The binder covered a largely helical surface of a bacterial group II intron maturase-specific domain-containing protein, a face rich in aromatic and aliphatic side chains. The binder was an antibody Fv, numbered here sequentially along each chain. All structures and binding outcomes were computed predictions, and none was measured experimentally.

Target: MRDWKLQLKAEKDLTDLSNMFNSKIIGWINFYGKFYKSEMYSTLRHINKALIMWARKKYKRLARHKKRAEYFLGRIAKQNPKLFKHWELGIKPTAE

Starting design: VH: EVQLVESGGGLVKPGGSLKLSCAASGFTFSSYLMSWVRQTPEKRLEWVAMIANDGRKTYYPDSVKGRFTISRDNAKNTLYLQMSSLRSEDTAMYYCARLNSLLTFLYWGQGTLVTVSS VL: DIQMTQSPASQSASLGESVTITCLASQTAMFRSAWYQQKPGKSPQLLIYAAFLPADGVPSRFSGSGSGTKFSFKISSLQAEDFVSYYCQQHDITSSTFGGGTKLEIK

The predicted pose of the binder on its target:
């Protein structure tokens, strides 16, 4: 919102990650839903934590502020909930 | 406190068989996937088996498939590894390990030694 | 099966220095890497999972990064107790593969 150019760049970079990772996320949802259902949501939330840490390392404007990085990714997930399969299930970073 | 205690290791000749056990305590055993991981004399770590929490699905790498069988008894809180057609390269410390939500090994036993030699 | 190439196999360093250990996966692994510490005579202990996330109680000097096929593990401000062995792991849905290990030795 304050910097729409950063948001557009992050969406493009995240699209590359989603193309590389979504099939594995689908596999985790199916496996955990069948064999380890109590751990499914925890596993999917950890993926979001890893995305937040990736964003903090990737973008200097986010590096020092974990909550800001979470809100930044949360806004992207609100606008594009199909970017990652687990975001479609409602398991997404918190928006502001 | 989570505890995993392996037993049943020993000296065995090539082509022989051995059954390992792992006694679990301090957690709800039937709620967790379990695995066997071995460490060779060269200090290499190798995953060798995984079993679903209800015991109905098992997974193995190609190096042991058809020779090793993982099983569990949820009533006794015990994990097993039946090893057959043993080879010298199966010599290792065998660890029982509990898988976490991301299939990482957070809790390990202290291991049981299997030596395969003439 | 996925292959993991861990480097270096051994590394000498002094107290207070930083070191970086890397693992290359033969297939795309995304965030599915973990790092373990093993002290002599002990079983491995999980330090980092999901490429970036420290396990409970792990000091902040331990960090991980990477995605795709290349994963890095860094120890900043080396302490005496850090001169032990380290292993990377790629955790997959139905399988797991470890790197060959790195022994860290005090210079």
């Amino acid at each position: 919102m304050r910097d729409w150019k950063l948001q557009l760049k992050a969406e493009k970079d995240l699209t590359d990650l989603s193309n590389m990772f979504n099939s594995k996320i689908i596999g985790w949802i199916n496996f955990y839903g069948k064999f380890y259902k109590s751990e499914m949501y925890s596993t999917l939330r950890h993926i979001n934590k890893a995305l937040i840490m990736w964003a903090r390392k990737k973008y200097k404007r986010l590096a020092r502020h974990k909550k800001r990085a979470e809100y930044f990714l949360g806004r992207i997930a609100k606008q594009n909930p199909k970017l990652f399969k687990h975001w479609e299930l409602g398991i997404k970073p918190t928006a502001e | 406190e989570v505890q995993l205690v392996e037993s049943g290791g020993g000296l065995v000749k090539p082509g022989g068989s051995l059954k390992l056990s792992c006694a679990a305590s301090g957690f709800t055993f039937s709620s967790y996937l379990m695995s066997w991981v071995r460490q060779t004399p060269e200090k290499r770590l190798e995953w060798v088996a995984m079993i679903a929490n209800d015991g109905r699905k098992t997974y193995y790498p190609d190096s042991v498939k058809g020779r090793f069988t993982i099983s569990r008894d949820n009533a006794k809180n015990t994990l097993y590894l039946q090893m057959s057609s043993l080879r010298s390269e199966d010599t290792a410390m065998y660890y029982c390990a509990r898988l976490n939500s991301l299939l990482t090994f957070l809790y390990w036993g202290q291991g049981t030694l299997v030596t395969v030699s003439s | 099966d996925i292959q993991m190439t861990q480097s270096p196999a051994s590394q000498s360093a002094s107290l207070g220095e930083s070191v970086t250990i890397t693992c290359l996966a033969s297939q795309t692994a995304m965030f599915r890497s973990a790092w373990y510490q093993q002290k002599p005579g002990k079983s491995p202990q999980l330090l980092i999972y999901a490429a970036f996330l420290p396990a409970d109680g792990v000091p902040s000097r331990f960090s991980g990064s990477g995605s795709g096929t290349k994963f890095s593990f860094k120890i900043s401000s080396l302490q005496a107790e850090d001169f032990v062995s380290y292993y990377c792991q790629q955790h997959d849905i139905t399988s797991s593969t470890f790197g060959g290990g790195t022994k860290l030795e005090i210079k």

Each trial mutated the best design so far, called the reference, and its mutations were carried forward only if it replaced that design.

## Trial 1: Both chains

Heavy-chain Y32→H, K57→N and L99→H altered residues touching target F35 or Y36, and light-chain M30→F altered one touching target L17 and F21. Computed binding went down. Both histidines lost hold of target Y36, a possible cause, while the phenylalanine kept only F21.

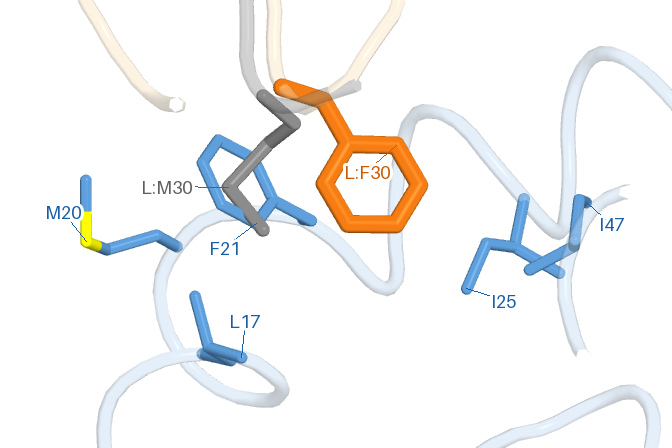
Light-chain M30→F near target L17 and F21, with the old side chain gray, the new one orange and target residues blue. These views use one predicted model apiece and draw its polar contacts as dashes; the text counts only contacts that most of the models share.

## Trial 2: Heavy-chain 103

Heavy-chain L103→F enlarged a residue resting against target Y32. Predicted affinity was far lower. The binder could not be placed reliably, so no contacts explained the loss, although the ring may have been too bulky.

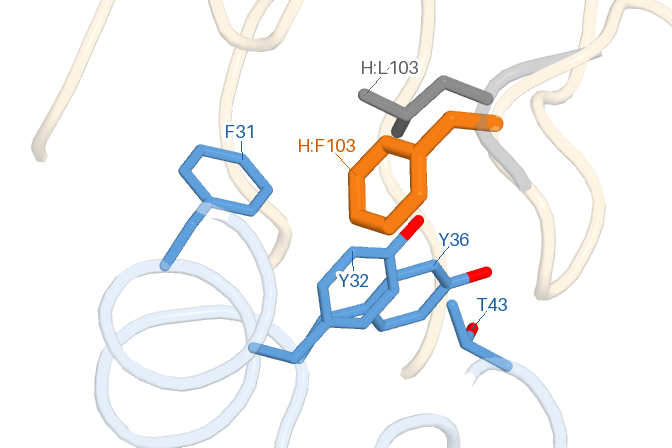
Heavy-chain L103→F, overlaid on the reference pose, near target F31, Y32 and Y36.

## Trial 3: Around target W28 and F31

Heavy-chain L33→F and A52→V accompanied light-chain R32→Y and I93→P. On the target, the leucine had touched F31 and Y36, the alanine F35, the arginine F21, K24 and W28, and the isoleucine G27, W28 and F31. The variant came out ahead in the prediction and became the reference.

The phenylalanine added target Y32, the valine met Y36, and the proline kept W28 and F31. The new tyrosine lay against target K24, W28 and I47, removing a positive charge beside K24. Less repulsion and fuller aromatic packing plausibly helped, but no mutation was isolated.

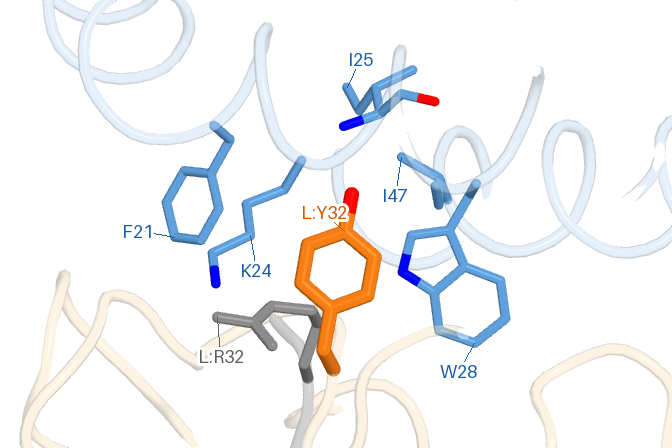
Light-chain R32→Y near target K24, W28 and I47.

## Trial 4: Three loops

Heavy-chain K57→N and T104→S changed residues with little or no target contact, while light-chain P93→L changed one against target W28 and F31. Predicted affinity was lower. The leucine added target G27 and the asparagine reached F35, but heavy-chain M50, V52 and R56 lost their packing, perhaps outweighing those gains.

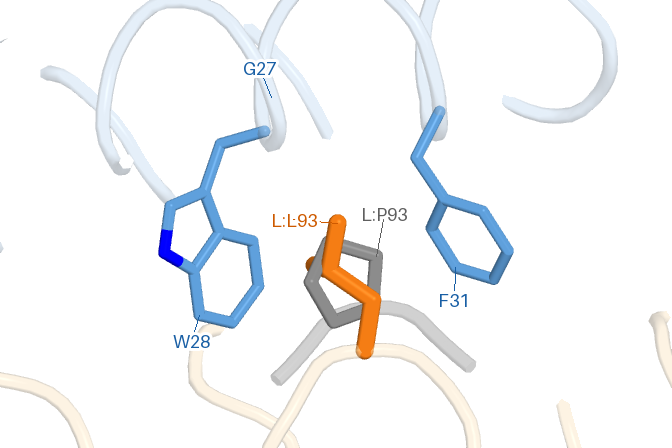
Light-chain P93→L near target G27, W28 and F31.

## Trial 5: Light-chain 92

Light-chain D92→Y replaced an aspartate that only grazed target W28. Computed binding went down sharply, even though the tyrosine met target K24 and W28 and hydrogen-bonded to the K24 backbone. A negative charge near that lysine was probably worth more than the added packing.

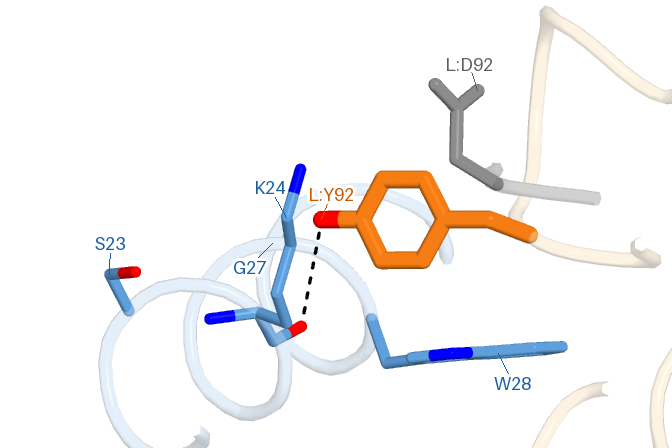
Light-chain D92→Y near target K24 and W28.

## Trial 6: Around target Y36 and H46

Heavy-chain N53→Y and L102→V were combined with light-chain Y49→D. The asparagine had touched target Y36, the leucine T43 and H46, and the tyrosine H46. The variant came out far behind in the prediction. With no dependable bound arrangement, the cause remained unresolved.

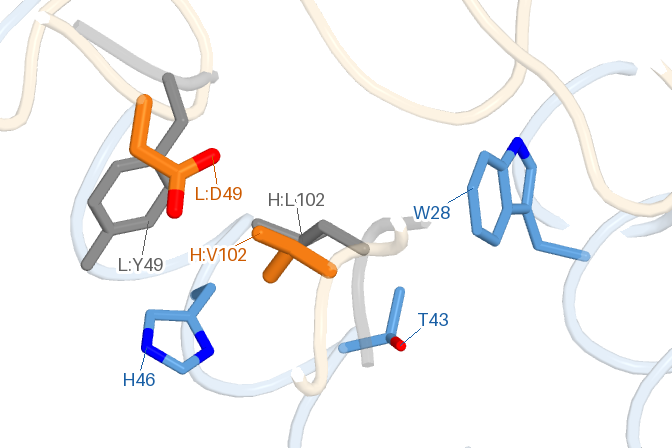
Heavy-chain L102→V and light-chain Y49→D, overlaid on the reference pose, near target T43 and H46.

## Trial 7: Four scattered sites

Heavy-chain F33→V replaced a ring against target F31, Y32 and Y36, and heavy-chain L102→I reshaped a contact with target T43 and H46. Light-chain A50→G and Q90→I changed marginal contacts. The set was expected to reduce affinity. The valine made no stable contact and heavy-chain I102 kept only H46, suggesting a cost in lost packing.

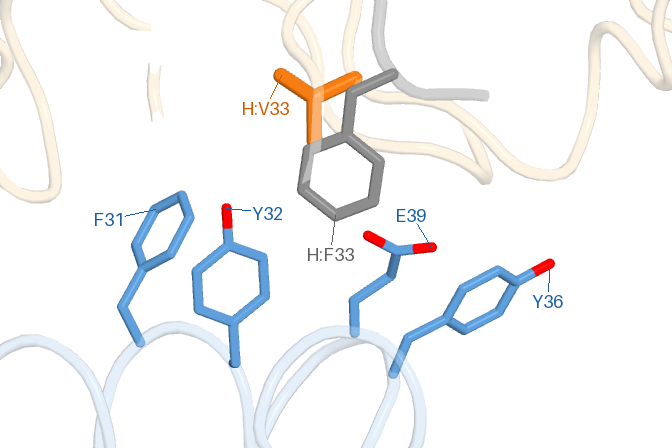
Heavy-chain F33→V near target F31, Y32 and Y36.

## Trial 8: CDR-H3 and CDR-L1

Heavy-chain L102→W came with light-chain A29→K and Y32→L. The leucine had touched target T43 and H46, the alanine had brushed F21, and the tyrosine had met K24, W28 and I47. Predicted affinity was much lower. The tryptophan reached target W28, H46 and I47, but apparently could not compensate for light-chain L32, which merely skimmed W28.

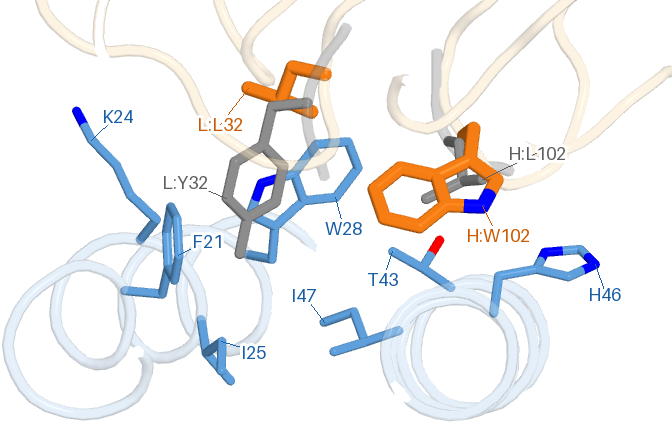
Heavy-chain L102→W and light-chain Y32→L near target W28, H46 and I47.

## Trial 9: Proline at light-chain 52

Light-chain F52→P removed a ring spanning target A50, M53, W54 and K57. Computed binding went down steeply. Proline retained only M53 and the binder shifted, suggesting that the ring had anchored this end of the interface.

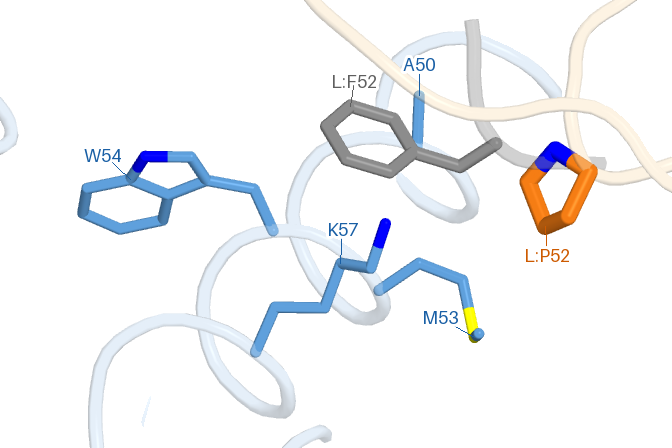
Light-chain F52→P near target A50, M53, W54 and K57.

## Trial 10: Aspartate at light-chain 52

Light-chain F52→D exchanged the ring on that same patch for a short, charged side chain. Predicted affinity was far lower, and no trustworthy pose emerged. Despite nearby target K57, the site seemed to need broad hydrophobic cover, which neither aspartate nor proline supplied.

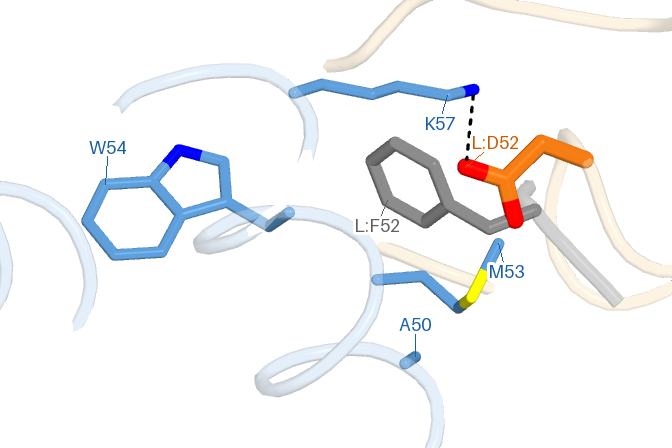
Light-chain F52→D near target M53, W54 and K57.

## Trial 11: Heavy-chain 56

Heavy-chain R56→S shortened a residue lying on target F35. The variant came out behind in the prediction. Serine scarcely reached F35, and although heavy-chain F33 and K57 took up that contact, heavy-chain M50 and V52 lost theirs, probably an unfavorable exchange.

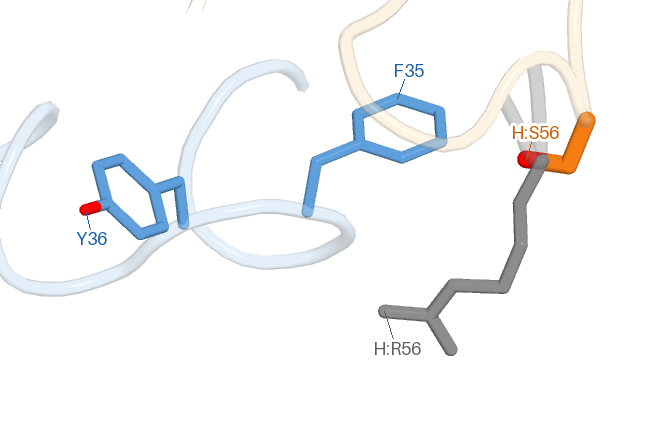
Heavy-chain R56→S near target F35 and Y36.

## Trial 12: CDR-H2 and CDR-L1

Heavy-chain D54→L replaced a hydrogen-bond partner of target Y36. Light-chain F31→A removed a ring against target F21, I47, A50 and L51, while light-chain Y32→F altered the one against target K24, W28 and I47. Computed binding went down greatly. The new phenylalanine preserved its position's contacts, whereas the leucine and alanine held none, making them the likelier causes.

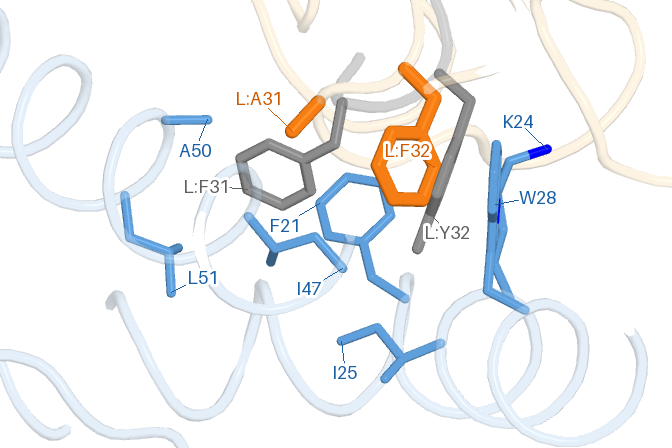
Light-chain Y32→F and F31→A near target F21, W28, I47 and L51.

## Trial 13: Light-chain 32

Light-chain Y32→F, now alone, removed the hydroxyl from the ring against target K24, W28 and I47. Predicted affinity was higher, and the variant became the reference. The ring now met target W28, T43 and I47, while light-chain M30 gained target K24 and I25, so the loop may have settled more favorably in this background. This further implicated the other two mutations of trial 12.

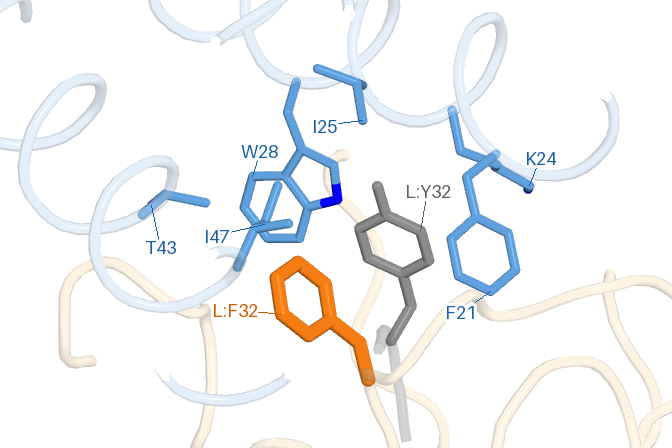
Light-chain Y32→F near target W28, T43 and I47.

## Trial 14: Four light-chain sites

Light-chain Y49→Q, A50→Y, D92→R and P93→V were made together. The old residues had, respectively, touched target H46, grazed A50, formed a salt bridge with K24, and rested on W28 and F31. The combination was expected to reduce affinity severely. The bound arrangement was too uncertain to interpret, though repulsion between the arginine and target K24 was one possibility.

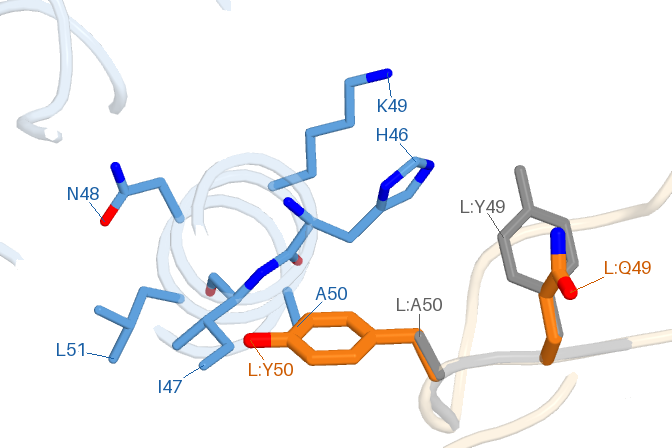
Light-chain A50→Y and Y49→Q, overlaid on the reference pose, near target H46 and A50.

## Trial 15: Heavy-chain 102, light-chain 30 and 32

Heavy-chain L102→M accompanied light-chain M30→F and the reversion F32→Y. On the target, the leucine had touched T43 and H46, the methionine F21, K24 and I25, and the phenylalanine W28, T43 and I47. Computed binding went up, making this the reference.

Heavy-chain M102 kept both contacts, and light-chain F30 added target L17. The restored tyrosine hydrogen-bonded to target W28 and the K24 backbone, while heavy-chain N53 and S101 gained hydrogen bonds to target E39 and T43, respectively. Since light-chain F30 had featured in a losing set and Y32 had trailed phenylalanine, their value may have depended on their neighbors. No single mutation could be credited.

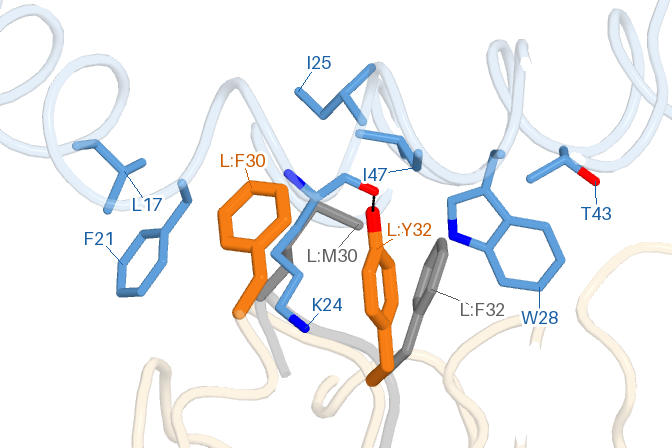
Light-chain M30→F and F32→Y near target L17, F21, K24 and W28.

## Trial 16: Around target F31

Heavy-chain F33→V, M50→S and Y59→F changed three residues on target F31, the first of which also touched Y32 and Y36. The variant came out far behind in the prediction. Of the three, only heavy-chain F59 stayed in contact, suggesting, as in trial 7, that smaller side chains left this aromatic patch underpacked.

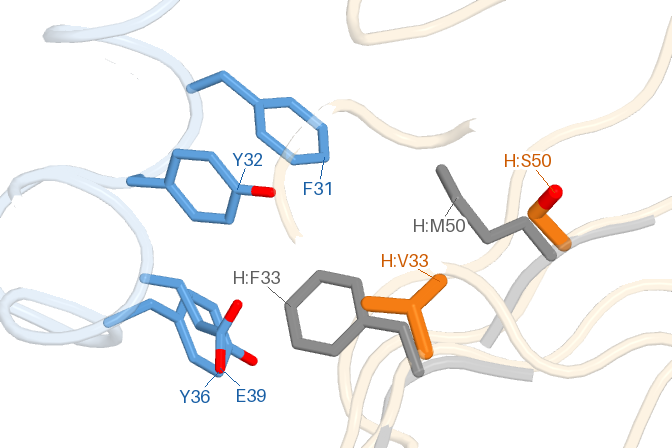
Heavy-chain F33→V and M50→S near target F31, Y32 and Y36.

## Trial 17: CDR-H3 and the light chain

Heavy-chain S101→G replaced a residue touching target E39 and hydrogen-bonded to Y32, S42 and T43. Light-chain Y49→D and L53→I changed contacts around target H46, and light-chain P93→L those with target W28 and F31. Predicted affinity was lower. The aspartate hydrogen-bonded to H46 and the other light-chain sites kept their partners, but glycine retained only the backbone bonds. Losing the serine hydroxyl may have contributed.

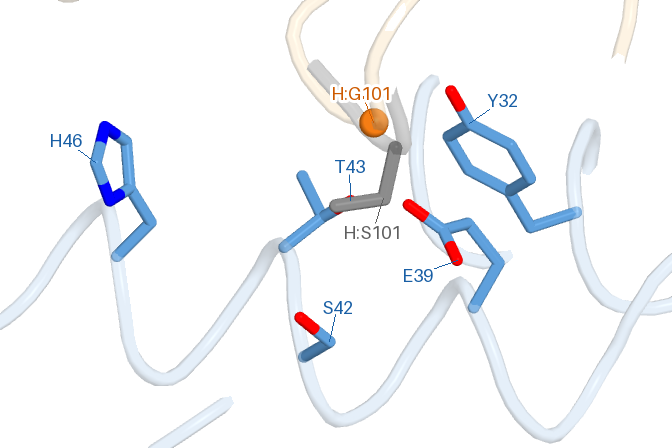
Heavy-chain S101→G near target E39, S42 and T43.

## The resulting interface

The design from trial 15 was the best overall, with predicted affinity far higher than at the start. It carried heavy-chain L33→F, A52→V and L102→M, and light-chain M30→F, R32→Y and I93→P.

Final design: VH: EVQLVESGGGLVKPGGSLKLSCAASGFTFSSYFMSWVRQTPEKRLEWVAMIVNDGRKTYYPDSVKGRFTISRDNAKNTLYLQMSSLRSEDTAMYYCARLNSMLTFLYWGQGTLVTVSS VL: DIQMTQSPASQSASLGESVTITCLASQTAFFYSAWYQQKPGKSPQLLIYAAFLPADGVPSRFSGSGSGTKFSFKISSLQAEDFVSYYCQQHDPTSSTFGGGTKLEIK

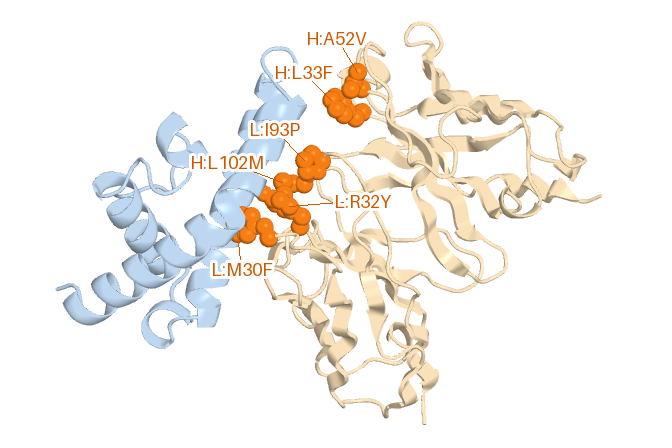
The final complex, with the target pale blue, the binder pale orange and side chains differing from the start as orange spheres.

The predictions favored aromatic cover of three target patches: heavy-chain F33, supported by M50 and Y59, on the patch around target F31; light-chain F30 and a tyrosine or phenylalanine at 32 on the helix bearing target F21 and W28; and light-chain F31 and F52 around target A50 and W54. Of these rings, light-chain F52 had the clearest support from single mutations.

Between the patches, the favored designs held aliphatic or methionine side chains at heavy-chain 102 and 103. Their polar partners were light-chain D92 for target K24, heavy-chain D54 for target Y36, and heavy-chain S101 for target S42 and T43. The predictions disfavored replacing light-chain F52 or D92, shortening heavy-chain R56 to serine, and placing phenylalanine at heavy-chain 103. Combined mutations also argued, less directly, against positive charge beside target K24 and against small side chains at heavy-chain 33 or light-chain 31.